# Nanobody recognition of a Pseudomonas Rap1a immunity protein

The target is a Rap1a immunity protein domain-containing protein from Pseudomonas.

Target sequence: MNAWIGAVALAGTLASGSATAAPVATGNELLQWCKKVLSDNEAESTSYTAGYCTAVVVTVGDLVKSINHDLGPKLQICVPSGVSNGQMVRVLVKYLEANPEKLHINATALTIFATQQAFPCKG

Starting nanobody, numbered sequentially rather than by an antibody scheme: QVQLQESGGGLVEAGGSLRLSCLGSGLISSLVVVGWFRQAPGKEREFVASIITVADIINYADSVKGRFTISRDNAKNTVYLQMSSLKPEDTAVYYCAGKELGRPRVWGQGTQVTVSS

Modelled complex:
Amino acid sequence: MNAWIGAVALAGTLASGSATAAPVATGNELLQWCKKVLSDNEAESTSYTAGYCTAVVVTVGDLVKSINHDLGPKLQICVPSGVSNGQMVRVLVKYLEANPEKLHINATALTIFATQQAFPCKG
Amino acid sequence: QVQLQESGGGLVEAGGSLRLSCLGSGLISSLVVVGWFRQAPGKEREFVASIITVADIINYADSVKGRFTISRDNAKNTVYLQMSSLKPEDTAVYYCAGKELGRPRVWGQGTQVTVSS
């Protein structure tokens, strides 16, 4: 009965070392998620990870509208009325595929850069 | 609700340096954008620099690129503007500003910077 007590004590020390911060989503993940949105495969286009792409696009769209005045005049973004979230996903995928050297950058920044490149305000 | 207060303004000779500080009364990490604007007498308030905090994007007006540096220290709840190579054209009241999503933008009271030739 006393011989098995020592094995229980060793199990308690492993739990503290395994928790690590999840990496911040980058262009690498964002590209994969957004390609699922555009997939002809319904299981992919309705997946949770396709939903992450749509959430990034919607959230960044709202962020840009909220902070556009606080951007420098050359960086302001003017998205025309009628641009759908689906069109924005296509813009984002095009940007990410054209810029593989940037895919290590955080997903929010890349979405802002893609939107700025596609829809700059007329200066 | 975050409140902002600037400090560090003053009189400085052309070519000199100043560091402005912007202290938050609430967490500045809750702001999606923080930045600096300035207003010279008789002119409209103009953009100087900003940090889009959620994306770590820093932006500068062309007139200050290479001379001014914006930064933040979340532990001290402070946004900084390091100004160097100052010119008489930089004379203005400098305002710290920030925005939370879903709330109006907040402004500090302003700090005067005067650059003598």
């Amino acid at each position: 009965m006393n011989a098995w007590i020592g094995a229980v004590a060793l199990a308690g020390t492993l739990a503290s070392g395994s928790a690590t911060a999840a990496p911040v989503a980058t262009g690498n993940e964002l590209l994969q998620w957004c390609k699922k949105v555009l997939s002809d495969n319904e299981a992919e286009s309705t997946s949770y990870t396709a939903g992450y792409c749509t959430a990034v696009v919607v959230t960044v769209g709202d962020l840009v509208k909220s902070i556009n005045h606080d951007l420098g005049p050359k960086l302001q973004i003017c998205v025309p009325s009628g641009v759908s979230n689906g069109q924005m996903v296509r813009v984002l995928v095009k940007y990410l595929e054209a810029n593989p050297e940037k895919l290590h950058i955080n997903a929010t920044a890349l979405t802002i850069f893609a939107t700025q490149q596609a829809f700059p305000c007329k200066g | 609700q975050v409140q902002l207060q600037e400090s560090g303004g003053g009189l400085v000779e052309a070519g000199g340096s100043l560091r402005l500080s912007c202290l938050g009364s609430g967490l500045i990490s809750s702001l999606v954008v923080v930045g600096w604007f300035r207003q010279a007498p008789g002119k409209e308030r103009e953009f100087v620099a900003s940090i889009i905090t959620v994306a770590d994007i820093i932006n500068y007006a062309d007139s200050v690129k290479g001379r001014f540096t914006i930064s933040r220290d979340n532990a001290k709840n402070t946004v900084y503007l390091q100004m160097s190579s100052l010119k008489p054209e930089d004379t203005a009241v400098y305002y710290c500003a920030g925005k939370e999503l879903g709330r109006p933008r907040v402004w500090g009271q302003g700090t005067q910077v005067t650059v003598s030739s």

All structures and changes in binding described here are computed predictions, not experimental observations.

## S50A + N59T

In the binder's CDR2, S50 hydrogen-bonds to the backbone of target D70, and N59 rests against target L75. The candidate is predicted to bind about on par with its parent, the starting design, which is retained. A50 only grazes D70, while T59 keeps the L75 contact. The serine's hydrogen bond appears dispensable here, unless threonine offsets its loss.

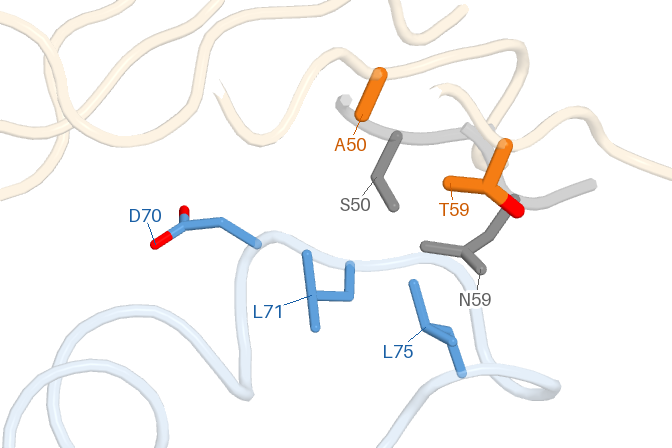
S50A + N59T near target D70, L71 and L75, with old side chains gray, new ones orange and target residues blue. Throughout, dashed lines are the polar contacts of just the one model drawn; only those that persist from model to model count as bonds in the text.

## S30R + V34L + N59Y

Binder S30 and V34, in CDR1, make no lasting target contact, while N59 touches L75. Together, the mutations make the binder stick more tightly in the model, and this candidate becomes the parent.

R30 and L34 stay off the target, and binder K99 loses its contact with target S66. Y59, however, lies against both L71 and L75 and hydrogen-bonds to target Q116. A ring that covers two leucines and presents a hydroxyl beyond them is the likeliest source of the gain, though it is not tested alone.

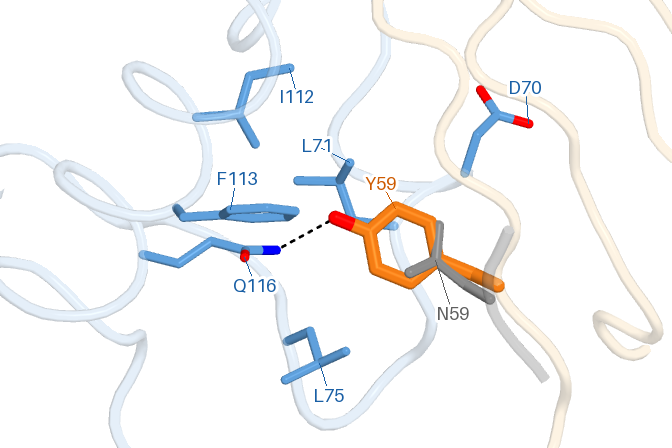
N59Y among target L71, L75 and Q116.

## A55S + L101D + R105K

Binder A55, in CDR2, packs against target T108 and A109 and bonds through its backbone to N106. In CDR3, L101 brushes target L63 and S66, and R105 forms a salt bridge with D70. Predicted affinity falls far below the parent's, and no reliable pose emerges. Serine adds polarity to a close contact, aspartate brings a charge near a leucine, and lysine lacks arginine's reach. Any of these could be responsible.

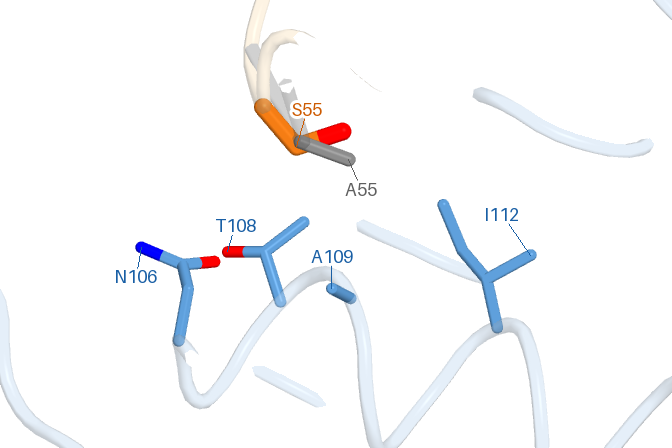
A55S beside target N106, T108 and A109.

## S50N + D56A + R105L

Binder S50 and R105 engage the backbone and carboxylate of target D70, respectively, while D56 in CDR2 skims target N106. The binder ends up binding far worse in the prediction, with no dependable placement. Leucine cannot form a salt bridge, so leaving D70 without its partner is a plausible cost, although the other mutations may contribute.

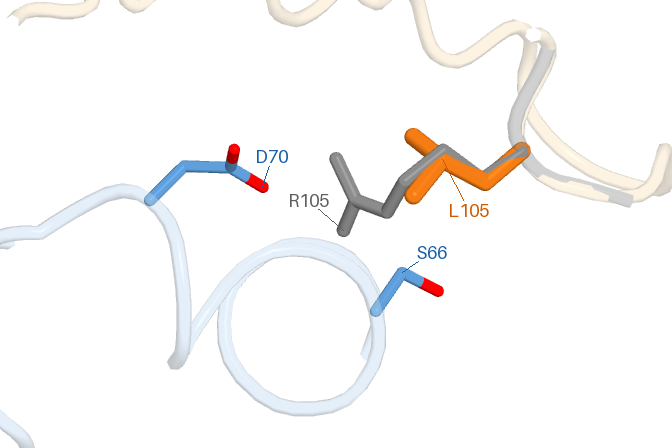
R105L near target S66 and D70, with the candidate laid onto the parent's pose.

## I52L + D56T + Y59F

Binder I52, in CDR2, contacts target I67 and L71. D56 lies at the edge of N106, and Y59 spans L71, L75 and Q116. These mutations severely compromise predicted affinity.

L52 keeps only I67, F59 keeps only L75, and T56 has no steady partner. Binder V54 also leaves target L63, and A55 loses N106 and T108. Such widespread losses suggest that seemingly conservative changes can unseat CDR2 as a whole.

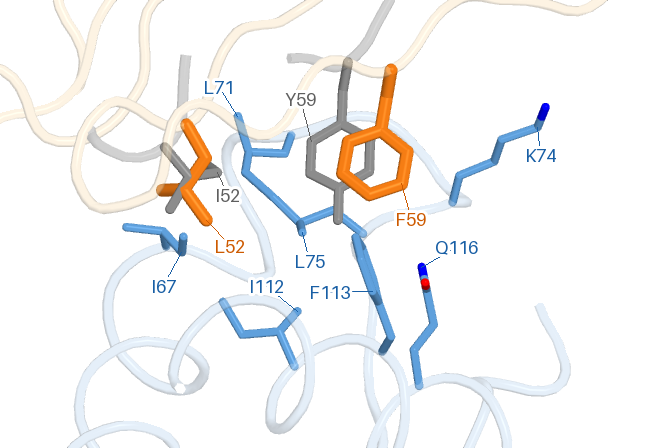
I52L + Y59F near target I67, L71, L75 and Q116.

## I57V + Y59N

Binder I57, in CDR2, sits against a hydrophobic helical patch formed by target A109, I112 and F113, close to where Y59 covers the leucines. Placed in the parent, the pair shifts computed binding unfavorably. V57 no longer reaches I112, and N59 keeps L75 but loses L71 and Q116. Binder I52 picks up I112, while V54 loses L63. The smaller side chains probably leave too much nonpolar surface uncovered.

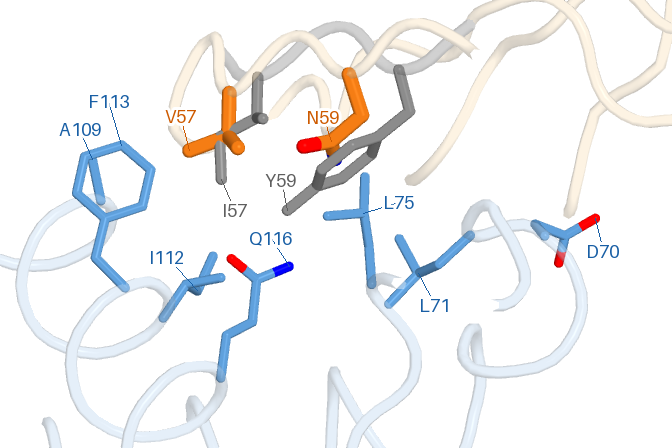
I57V + Y59N facing target L71, L75, A109, I112, F113 and Q116.

## S50N + I57Y

Binder S50 bonds to the backbone of target D70, and I57 covers A109, I112 and F113. This candidate is expected to bind more loosely than the parent. N50 preserves the hydrogen bond, but Y57 touches only F113, and binder A55 loses N106 and T108. The ring may be too bulky to settle against the helix, displacing the neighboring stretch of loop.

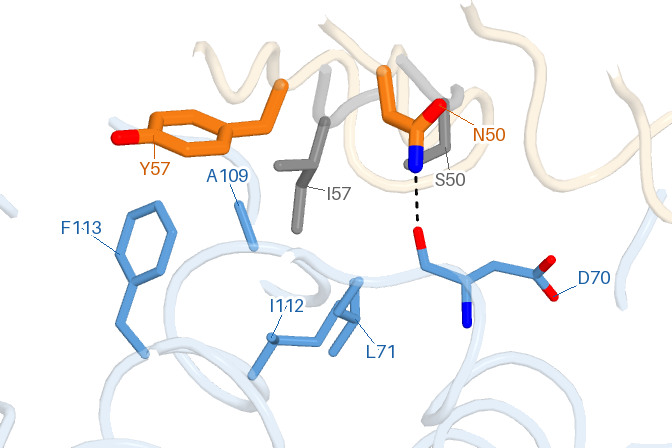
S50N + I57Y near target D70, A109, I112 and F113.

## S50R + I52F

Binder S50 and I52 face one short stretch of the target, with the serine at D70 and the isoleucine on I67 and L71. With both replaced, the binder is predicted to hold on far less tightly, and no trustworthy pose is found. Both new side chains are larger, so crowding is a reasonable inference. Any attraction between arginine and D70 seems insufficient to compensate.

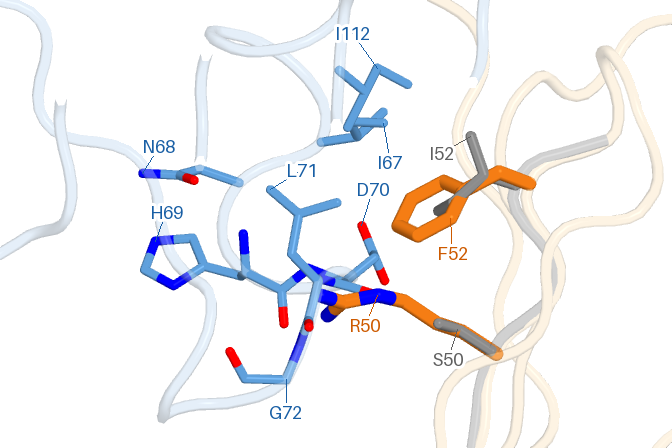
S50R + I52F around target I67, D70 and L71, with the candidate laid onto the parent's pose.

## I52Y + A55H + I57V

These CDR2 residues line up along the target: I52 on I67 and L71, A55 on N106, T108 and A109, and I57 on A109, I112 and F113. Modelled affinity drops steeply relative to the parent, and the complex has no well-defined arrangement. Two rings now occupy positions that held compact side chains and may keep the surfaces apart, while valine offers less hydrophobic cover.

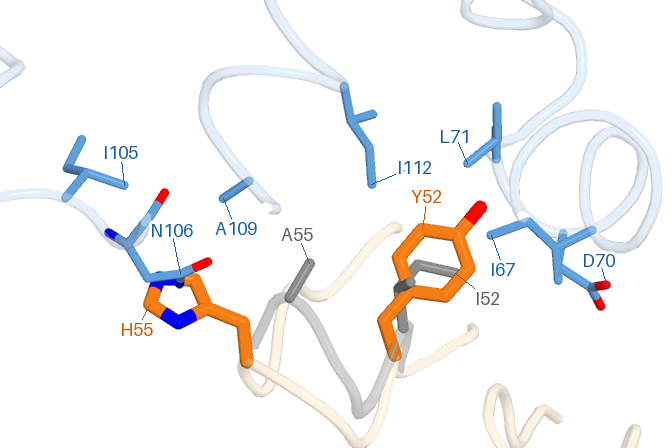
I52Y + A55H near target I67, L71, N106 and A109, with the candidate laid onto the parent's pose.

## V54T + I57L

Binder V54, in CDR2, rests on target L63, and I57 on A109, I112 and F113. With this pair, the binder ends up binding better in the model, and the candidate is the new parent.

L57 keeps all three partners, whereas T54 only brushes L63, N106 and T108. Leucine's branching may fit the patch better, or threonine may suit a border between nonpolar and polar residues. The contacts alone do not explain the gain.

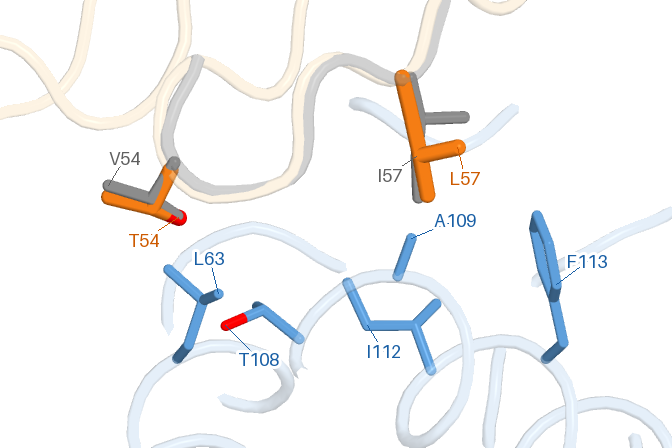
V54T + I57L beside target L63, T108, A109, I112 and F113.

## I52P + L101M

Binder I52 packs against target I67 and L71, while L101 makes only glancing contact with S66. The two mutations sharply reduce predicted affinity and leave the pose uncertain. Proline is the stronger suspect, since it removes a backbone NH and constrains the chain where CDR2 meets the target. Methionine is a milder change at a marginal contact.

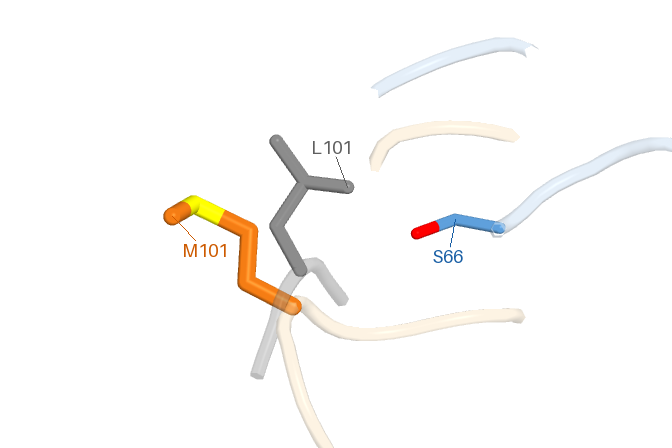
L101M near target S66, with the candidate laid onto the parent's pose.

## S50H + T54H + Y59T

Binder S50 nestles against target D70 and bonds to its backbone, T54 skims L63, N106 and T108, and Y59 spans L71, L75 and Q116. Introduced into the parent, these mutations shift predicted binding very unfavorably, with no convincing docked arrangement. The histidines may crowd the interface, while threonine is probably too short to replace the tyrosine's contacts.

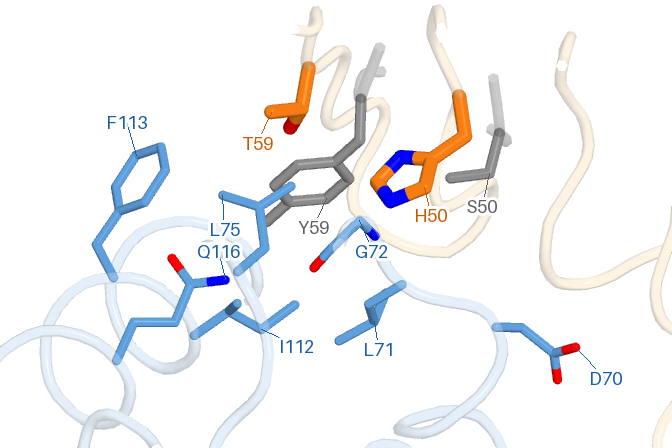
S50H + Y59T near target D70, L71, L75 and Q116.

## T54I + L57I + Y59N

Binder T54 lightly touches target L63, N106 and T108, L57 covers the A109 patch, and Y59 reaches across the leucines to Q116. The candidate is likely, by computation, to be a looser binder than the parent.

I54 packs against L63, and I57 keeps the leucine's partners. Framework residues F47 and D62 gain contacts with target P73 and K74, respectively. N59, however, again retains only L75, which points to the missing tyrosine as a cost that the added contacts do not repay.

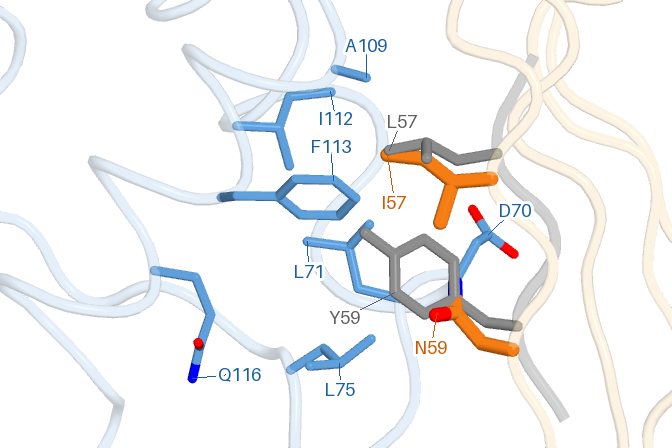
L57I + Y59N near target L71, L75, A109, I112, F113 and Q116.

## D56E + Y59F

Binder D56 grazes target N106, and Y59 combines packing on L71 and L75 with a hydrogen bond to Q116. The changes make the binder stick less tightly in the prediction. E56 still only grazes N106, and F59 keeps both leucines but cannot bond to Q116. This suggests that the tyrosine's hydroxyl matters in this parent, although an effect of glutamate cannot be excluded.

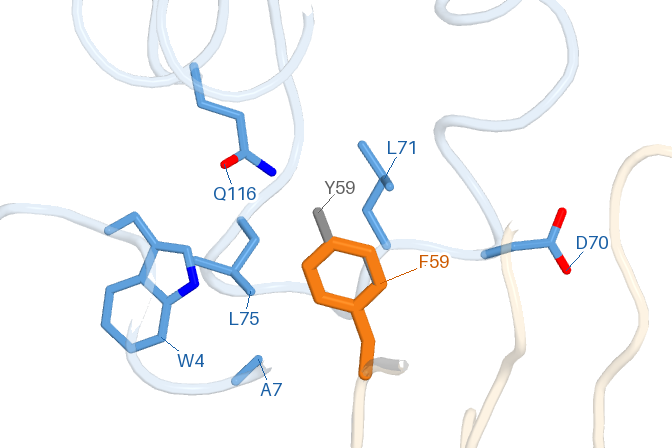
Y59F near target L71, L75 and Q116, with the parent laid onto the candidate's pose.

## V33A + I52V

Binder V33, in CDR1, contacts target I67 and D70, and I52 contacts I67 and L71. Predicted affinity rises relative to the parent, and both mutations are carried forward.

A33 keeps both partners, while V52 keeps only I67. Binder F47 gains target P73, and R105 adds a hydrogen bond to the backbone of S66. Trimming two side chains that face the same helix may let the binder seat more closely, which would also fit the poor showing of candidates with rings at position 52.

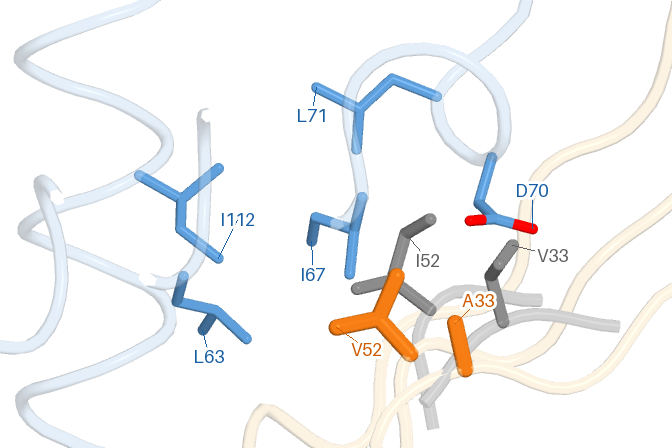
V33A + I52V facing target I67, D70 and L71.

## V32A + L57R + Y59A

In the current parent, binder V32 in CDR1 rests on target L63, L57 on A109 and F113, and Y59 on L71 and L75. The binder ends up binding far worse in the model, without a credible pose. The alanines strip away nonpolar surface, and arginine brings a charge to a hydrophobic patch, so three contact sites are probably weakened at once.

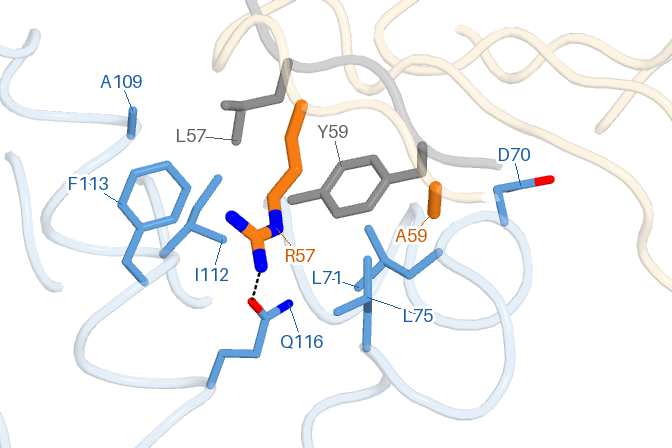
L57R + Y59A near target L71, L75, A109 and F113.

## K99N + L101S

In the binder's CDR3, K99 packs against target S66, and L101 brushes L63 and S66. The mutations lower predicted affinity, and the parent stands. N99 hydrogen-bonds to the backbone of S66, S101 scarcely touches that residue, and binder G102 gains a backbone bond to it. Meanwhile, R105 loses its own bond to S66. The new polar contacts apparently do not make up for that loss and the shorter side chains.

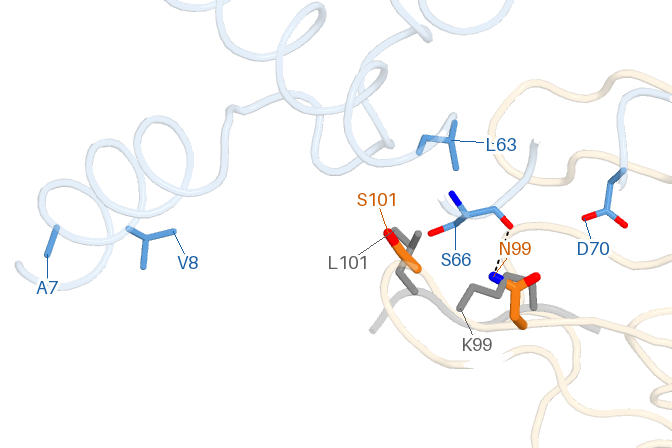
K99N + L101S near target L63, S66 and D70.

## What the predictions favor

The best design carries S30R + V33A + V34L + I52V + V54T + I57L + N59Y. It has a confidently modelled interface and is predicted to bind far better than the start.

Its sequence: QVQLQESGGGLVEAGGSLRLSCLGSGLISRLVALGWFRQAPGKEREFVASIVTTADLIYYADSVKGRFTISRDNAKNTVYLQMSSLKPEDTAVYYCAGKELGRPRVWGQGTQVTVSS

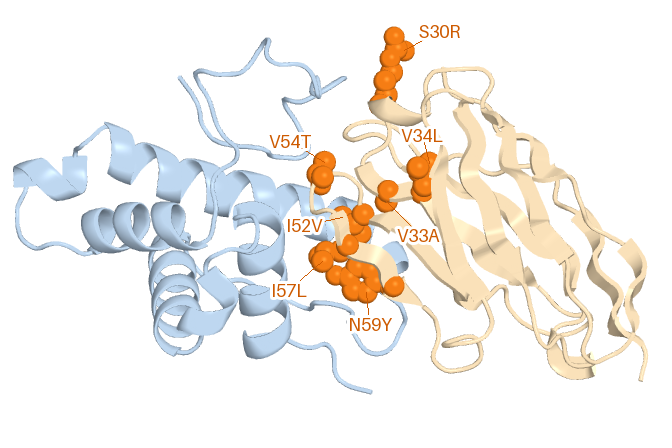
The whole final complex, with the target pale blue, the binder pale orange and side chains that differ from the start as orange spheres.

The predictions favor hydrophobic coverage by side chains of the right size. Binder position 59 suits tyrosine over target L71 and L75; its bond to Q116 appears useful in earlier parents but is absent from the final model. Position 57 suits a medium aliphatic residue, preferably leucine, against A109 and F113. Compact A33 and V52 meet target I67, V32 covers L63, and A55 fits against T108 and A109 while its backbone bonds to N106.

Polar recognition centers on target D70. Binder R105 pairs with its charge and also bonds to the backbone of S66, beside the K99 contact. Position 50 favors a small residue against D70, with serine's hydrogen bond apparently optional. In the framework, F47 lies against target D70, G72 and P73, and D62 forms a salt bridge with K74, though neither is tested by mutation.

Because the mutations come in groups, the cautions about individual positions are inferences. On the binder, the predictions argue against bulk at 50 and 55, leucine, rings or proline at 52, a ring or charge at 57, and giving up Y59 or R105.